Scientist: The target is a DUF3000 domain-containing protein from Actinomycetes: MPVDSEGDAFGRLILLHDPDGDDAWHGTLRLVAYIQADIDAALATDPLLPEVAWSWLVDALESRSEPFTALGGTVTSTSSVRYGDIAGPPRAHQLELRASWTAVTTDIRPHVEGFCEVLAYAAGLPPAGITQLEMRPGGSADKR

The starting nanobody, numbered sequentially along its chain, is: EVQLVESGGGLVQAGGSLRLSCVASGIIVEDSSLAWYRQPPGNERDWVATILGDLTEYADSVKGRFTVSRDNAKNTLYLQMNSLEPEDTATYYCWDFYSKIWGQGTLVTVSS

This is the structural model for those sequences.
């Protein structure tokens, strides 16, 4: 059986509540998502990679039929070089997705499931049963 | 499990054409974001082409000569390569963005 944890992605999902509502949100419940994933150099040169990553989120949210609105965000590709204590600096490439959207109802579970699906795609794992709302640096282990 | 199997590589003379296939299982090609990459001998892997829904993009070095397409009934991604040049010599891989799975690759050798 292959290793079931690929700790090369990190995610965080925050729920914000303003009971009086917010015009920019068009509602009272806002989901704020952050995902960061390591990618190799060849993938970093693909100009459609940000659109692929964004489509993961759109598809995950839309496939669950739970209504949402005011979705927006960015996908950023970053290249880093490490200097100093390493002979020949390693290059690192990362993809970063930042998004927020408004839940139309109070049932946030489908939104959390959608976020976890996107995180699994970012980590290069198939979607799995999702029980983790918060992902921290160092990644979540596949618990199943 | 996701599996990608490339085929269709071989030896071809410069100016010739070749069609590569990537047969997928465990994903539905119609719904997937897929790409072709290549690794020339002794070099790093380079991006070739990506398909996402109706969107396609090609590396400048292959634009106008290569075409990516799908056959949904066969769950297969294709790369049609025309006007091949010796610089196109490489092992060609298909890639699934969702699972981050590479195929095993198929070798294309373009002789002058």
């Amino acid at each position: 059986m292959p290793v079931d944890s690929e700790g090369d992605a990190f995610g965080r999902l925050i729920l914000l509540h303003d009971p009086d509502g917010d015009d920019a949100w068009h509602g009272t419940l806002r989901l704020v998502a952050y995902i960061q994933a390591d990618i190799d150099a060849a993938l970093a040169t693909d100009p459609l990679l940000p659109e692929v990553a964004w489509s993961w989120l759109v598809d995950a949210l839309e496939s669950r039929s739970e209504p949402f609105t005011a979705l927006g965000g960015t996908v950023t590709s970053t290249s880093s070089v490490r200097y100093g204590d390493i002979a020949g600096p390693p290059r690192a490439h990362q993809l970063e997705l930042r998004a927020s959207w408004t839940a139309v109802t109070t049932d946030i579970r489908p939104h959390v499931e959608g976020f976890c699906e996107v995180l699994a795609y970012a980590a290069g794992l198939p979607p799995a049963g999702i029980t983790q709302l918060e992902m921290r640096p160092g990644g979540s282990a596949d618990k199943r | 499990e996701v599996q990608l199997v490339e085929s269709g590589g071989g030896l071809v003379q410069a100016g010739g054409s070749l069609r590569l296939s990537c047969v997928a299982s465990g994903i539905i090609v119609e719904d997937s974001s897929l790409a072709w990459y290549r690794q020339p001998p002794g070099n790093e892997r380079d991006w070739v082409a990506t398909i996402l829904g109706d969107l396609t993009e090609y590396a400048d070095s292959v634009k106008g000569r290569f075409t990516v397409s799908r056959d949904n009934a066969k769950n297969t991604l294709y790369l049609q390569m025309n006007s091949l040049e010796p610089e196109d010599t490489a092992t060609y891989y298909c890639w699934d963005f969702y699972s981050k799975i590479w195929g095993q690759g198929t070798l294309v050798t373009v002789s002058s």

Colleague: All structures here, and all verdicts on whether a mutation helps, hurts or leaves binding alone, are computed rather than measured.

Scientist: What does F97->Y do? This CDR3 phenylalanine rests against the target's L43, L49 and V52.

Colleague: The variant ranks higher and becomes the reference. Y97 keeps those contacts and adds a hydrogen bond to target D46, while a shift in pose brings the binder's W102 against L43. Tyrosine probably suits this spot because its ring covers the hydrophobic patch and its hydroxyl can reach the neighbouring acid.

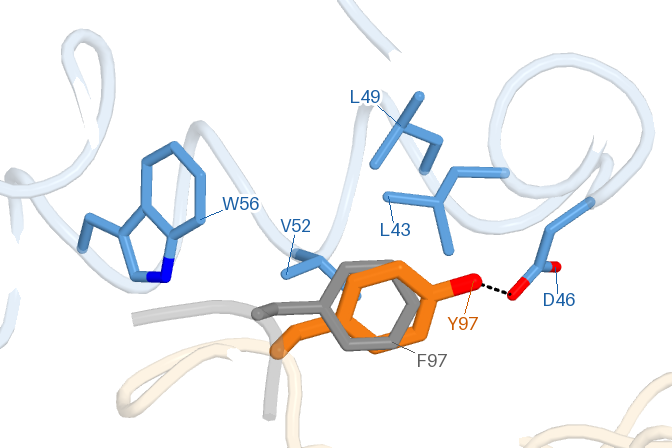
F97->Y beside target L43, D46, L49, V52 and W56, with the old side chain gray, the new one orange and target residues blue. Throughout, dashed lines are the polar contacts of just the one model drawn; the text follows the consensus of the predictions, so the two can differ.

Scientist: And L55->W, in CDR2, where the leucine touches target L48?

Colleague: Predicted affinity falls sharply. No reliable pose emerges, so I can only suggest that the indole is too bulky there.

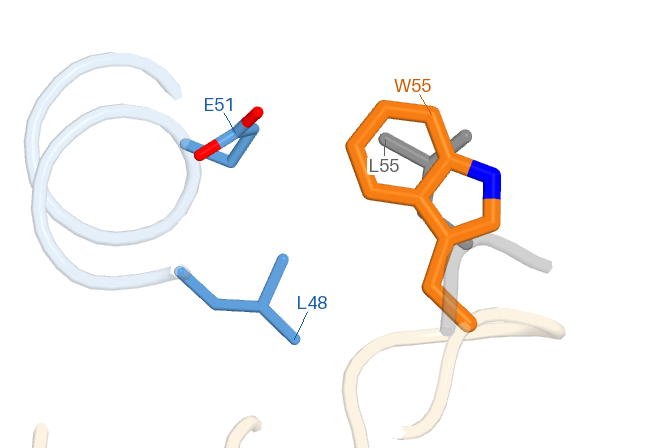
L55->W near target L48 and E51.

Scientist: What about T50->S/Y98->S? In CDR2, T50 hydrogen-bonds to target D46 and touches L48. In CDR3, Y98 lies against target W56 and Y121 and hydrogen-bonds to D59.

Colleague: That ranks far worse, and the binder's placement is uncertain. Both serines keep a hydroxyl but give up packing surface, and either could be responsible.

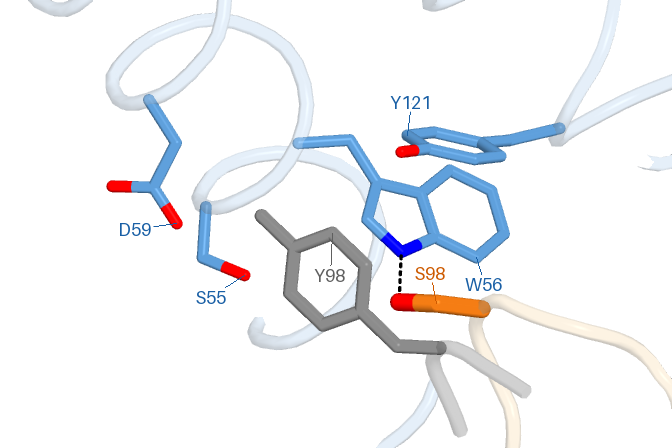
Y98->S with target S55, W56, D59 and Y121.

Scientist: Suppose the leucine against target L48 takes a charge, with L55->R?

Colleague: The modelled interaction gets much weaker. R55 forms a salt bridge with target E51 but leaves L48. The pose moves, costing the binder's T50 its packing on D46, and Y97 its packing on L43 and D46. An exposed ion pair seems a poor trade for that fit.

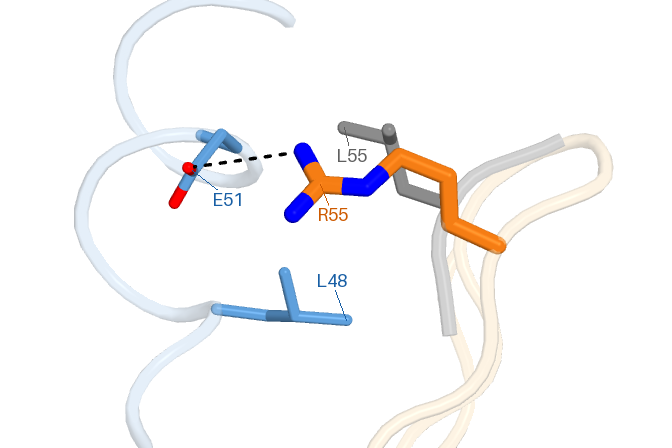
L55->R alongside target L48 and E51.

Scientist: How does Y97->T fare? The tyrosine covers target L43, L49 and V52 and bonds to D46.

Colleague: It ranks far lower, with no dependable pose. Threonine also has a hydroxyl, but is presumably too short to span the patch and reach the acid.

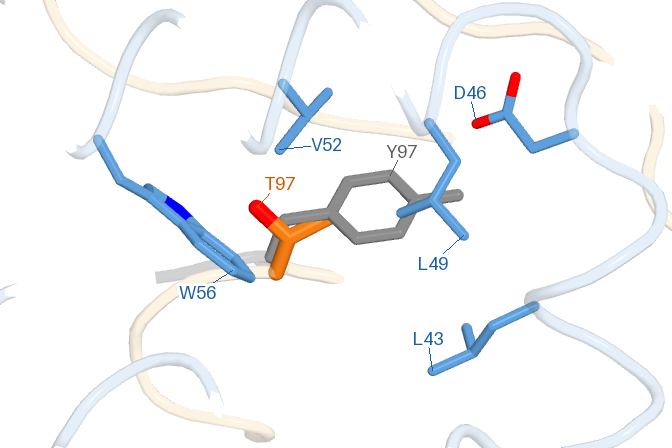
Y97->T laid onto the earlier design's pose, among target L43, D46, L49, V52 and W56.

Scientist: What happens with K100->L? This CDR3 lysine touches target G124 and hydrogen-bonds to the backbone of Y121.

Colleague: Predicted affinity rises substantially, making this the new reference. L100 packs against both Y121 and G124, and the binder resettles. Its W95 moves from target L43 to P126, and its Y97 gains L125 and a backbone hydrogen bond to W56. Some packing is lost, between Y97 and target D46 and between Y98 and target Y121. This end of the target helix probably prefers a nonpolar partner to a charge that is costly to bury.

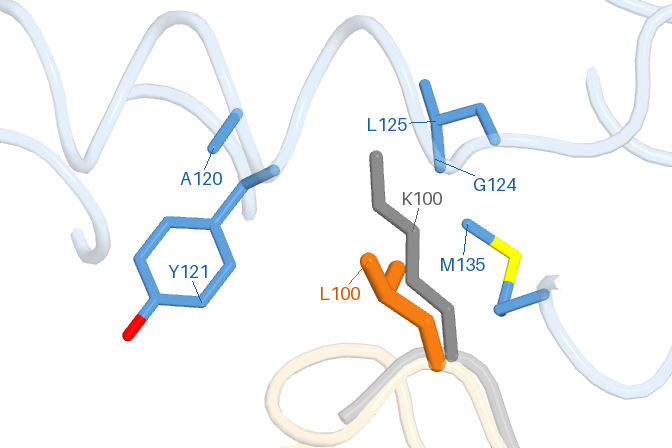
K100->L, with the old binder laid onto the new pose, near target A120, Y121, G124, L125 and M135.

Scientist: Take G53->N/S99->A, in CDR2 and CDR3. Neither original residue has a lasting contact with the target.

Colleague: The pair ranks better, and both mutations join the reference. The new residues make no lasting contact either, but the pose adjusts and the binder's Y98 regains target Y121. An effect on loop shape is plausible, though neither mutation can be credited alone.

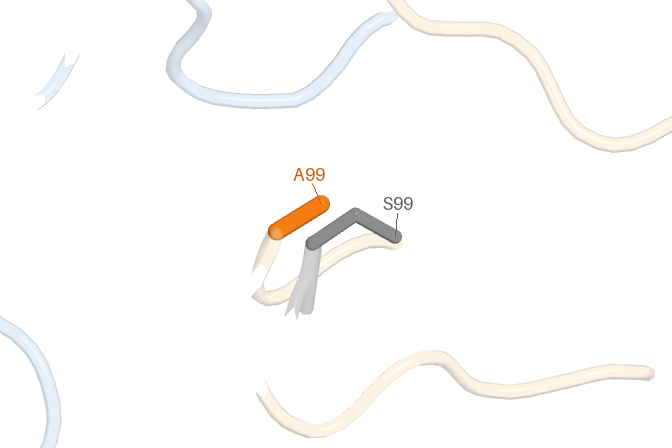
S99->A, with no target residue close enough to be drawn.

Scientist: And T50->N/Y98->F? T50 still meets target D46 and L48. Y98 now packs against target W56, D59 and Y121, with hydrogen bonds to D59 and to both the side chain and backbone of S55.

Colleague: The variant ranks much worse and has no trustworthy pose. Phenylalanine lacks tyrosine's hydrogen-bonding hydroxyl, while asparagine changes the shape and polarity presented to D46. Their effects can't be separated.

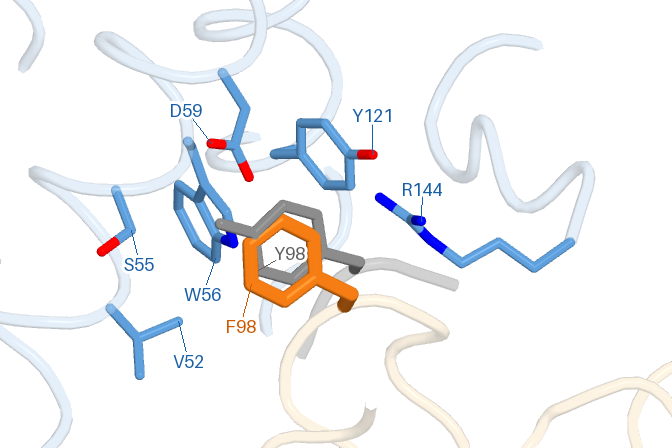
Y98->F surrounded by target V52, S55, W56, D59, Y121 and R144.

Scientist: What of A99->L, where the alanine has no steady partner on the target?

Colleague: It ranks lower. Leucine finds no partner either, so the contacts don't explain the drop.

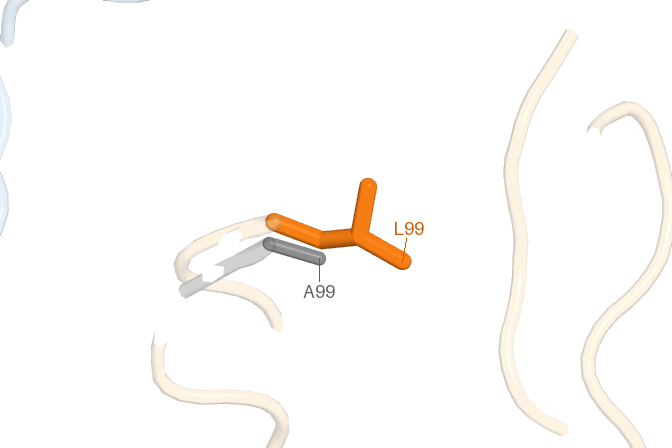
A99->L, with no target residue within drawing range.

Scientist: Next door, the binder's L100 sits against target Y121 and G124. What does L100->F give?

Colleague: A much weaker modelled interaction. F100 keeps both contacts and adds target W56, but the pose shifts. The binder's W95 and W102 lose target P126, and Y97 loses L125. The larger, rigid ring probably pries the binder away from that target loop.

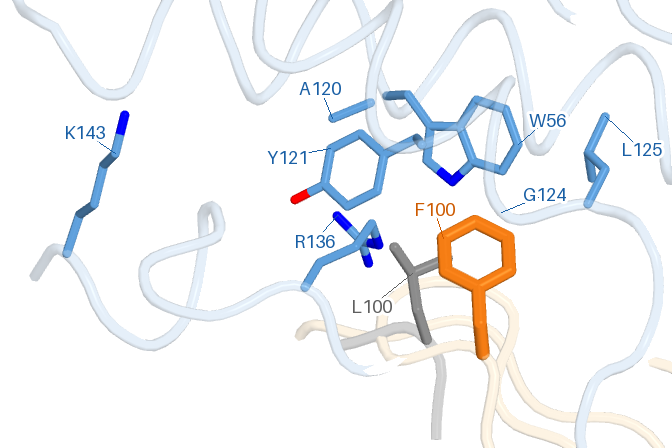
L100->F amid target W56, A120, Y121, G124, L125, R136 and K143.

Scientist: Consider Y97->R/I101->F in CDR3. Y97 touches target L43, L49, V52 and L125 and hydrogen-bonds to D46 and W56, while I101 touches target G138.

Colleague: Predicted affinity falls a long way. R97 leaves the hydrophobic patch for a salt bridge with target D59, and F101 meets target I130. In the shifted pose, the binder's W95 regains L43, but Y98 loses hydrogen bonds to S55 and D59, and L100 loses Y121. Vacating the patch is a likely cause, though F101 may contribute.

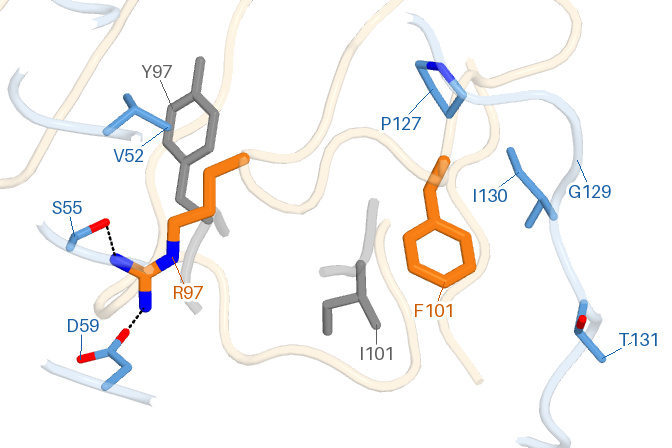
Y97->R/I101->F with target V52, S55, D59, P127, G129, I130 and T131.

Scientist: How about E57->G/Y98->W? E57, in CDR2, lies against target P47 and L48, and Y98 engages target S55, W56, D59 and Y121.

Colleague: This one ranks worse. G57 only grazes L48, and W98 touches all four of tyrosine's partners without its hydrogen bonds. The pose shifts, bringing the binder's S33 against target V52. Tryptophan seems to preserve the packing, but the lost bonds or the missing glutamate could each account for the decline.

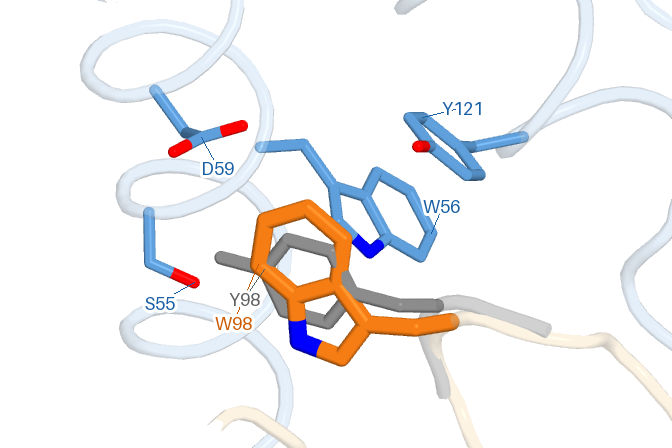
Y98->W facing target S55, W56, D59 and Y121.

Scientist: And T50->Y alone, replacing the threonine that bonds to target D46 and touches L48?

Colleague: It ranks far lower, and the prediction settles on no convincing pose. The space beside that target loop may be too tight for a ring.

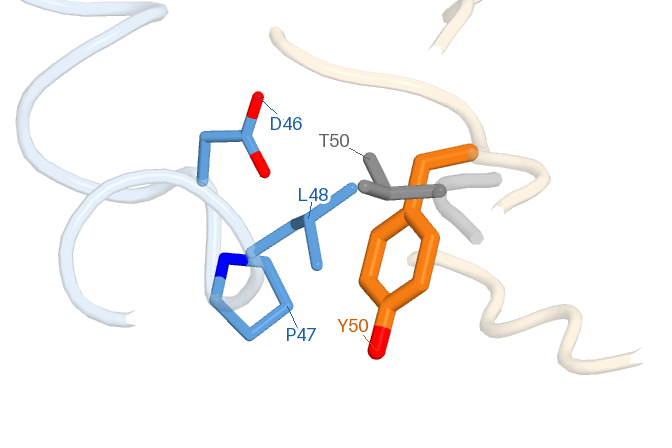
T50->Y next to target D46, P47 and L48.

Scientist: What comes of E57->Y/Y98->K? The glutamate touches target P47 and L48, and the tyrosine has its hydrogen bonds to S55 and D59 and its aromatic neighbours.

Colleague: The modelled interaction weakens greatly. Y57 keeps only L48, and K98 lies along W56 and Y121 without pairing with D59. As the pose moves, the binder's T50 loses target D46 and W47 loses T45. Its Y37 picks up D46 and S33 gains V52, which apparently doesn't compensate. Either mutation could drive the rearrangement.

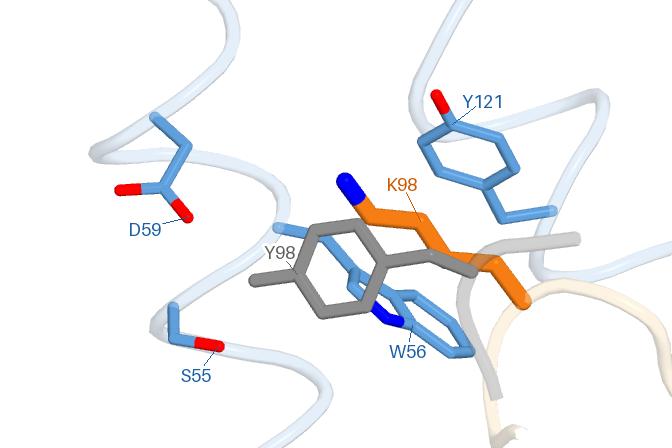
Y98->K near target S55, W56, D59 and Y121.

Scientist: What about L55->I/Y98->S, changing the binder's contact with target L48 and its tyrosine against W56 and Y121?

Colleague: The variant ranks much lower. I55 still meets L48, but S98 hardly reaches Y121. The binder's Y97 also loses its backbone bond to W56, while S33 gains target V52. That points toward the serine, although the isoleucine isn't tested alone.

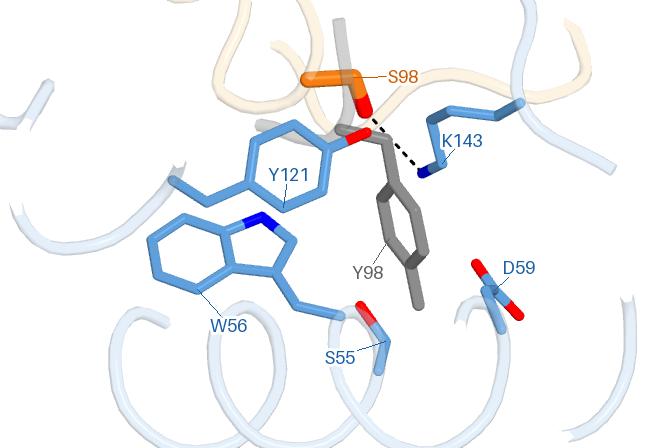
Y98->S with target S55, W56, D59, Y121 and K143.

Scientist: Then what does Y98->A do by itself, at the site formed by target S55, W56, D59 and Y121?

Colleague: Predicted affinity drops steeply. A98 only brushes W56 and Y121. The binder shifts, and although its S33 gains target V52, Y97 loses the backbone bond to W56 and W102 loses P126. This single mutation suggests that the tyrosine also steadies its neighbours' contacts.

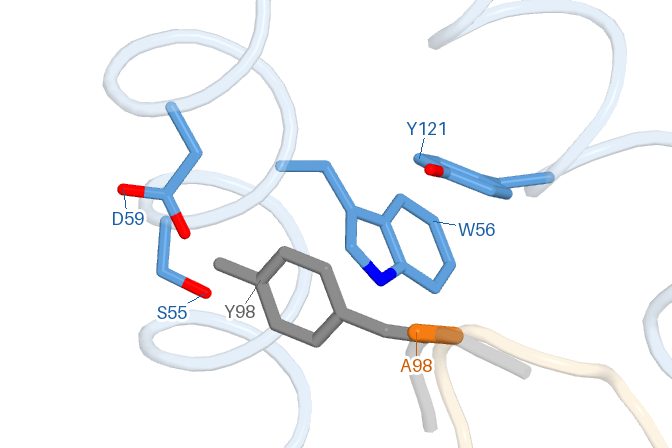
Y98->A opposite target S55, W56, D59 and Y121.

Scientist: And Y98->D/L100->Y? Both original residues touch target Y121, with Y98 also meeting S55, W56 and D59, and L100 meeting G124.

Colleague: It ranks far worse. D98 makes a hydrogen bond to W56, and Y100 keeps only G124. In the altered pose, the binder's Y97 loses target W56 and L125, and W102 loses P126. Aspartate may be repelled by D59, and Y100 may crowd the site as phenylalanine seemed to, so the blame could be shared.

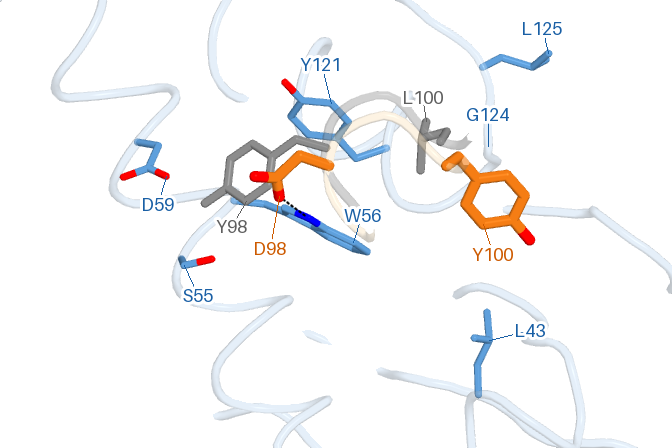
Y98->D/L100->Y among target L43, S55, W56, D59, Y121, G124 and L125.

Scientist: What about Y98->G, removing the side chain that meets target S55, W56, D59 and Y121?

Colleague: The modelled interaction is far weaker. G98 scarcely touches Y121, and the binder's Y97 again loses its backbone bond to W56. As with alanine, losing the ring and hydroxyl is the likely cause, and glycine may also loosen the loop.

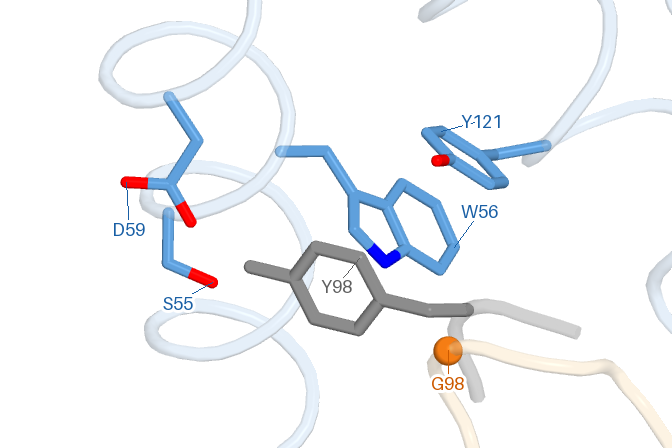
Y98->G beside target S55, W56, D59 and Y121.

Scientist: Which design comes out best overall?

Colleague: The one carrying G53->N/F97->Y/S99->A/K100->L. It ranks far above the start, and its interface is predicted with confidence. Its sequence is: EVQLVESGGGLVQAGGSLRLSCVASGIIVEDSSLAWYRQPPGNERDWVATILNDLTEYADSVKGRFTVSRDNAKNTLYLQMNSLEPEDTATYYCWDYYALIWGQGTLVTVSS

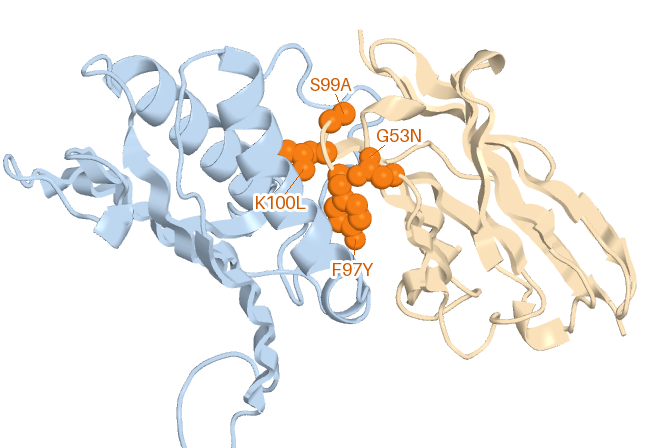
The whole final complex, with the target pale blue, the binder pale orange and side chains that differ from the start as orange spheres.

Scientist: So what does this target want from a binder?

Colleague: The predictions favor two tyrosines and a leucine in CDR3. Y97 covers the target's L43, L49, V52 and L125 while bonding to D46. Y98 packs against target W56 and Y121 while bonding to S55 and D59. L100 supplies a medium-sized nonpolar side chain against target Y121 and G124.

Around the target's D46, P47 and L48, they favor keeping CDR2's small hydrogen-bonding T50 and aliphatic L55. The binder's E57 packs there too, though it is never changed alone. Framework residues complete the modelled interface, with Y37 on target A42 and L43, W47 on T45 through P47, and W102 on P126 and M135.

The predictions argue against shrinking either CDR3 tyrosine, putting rings at binder positions 50, 55 or 100, placing leucine at 99, or trading hydrophobic packing for a salt bridge.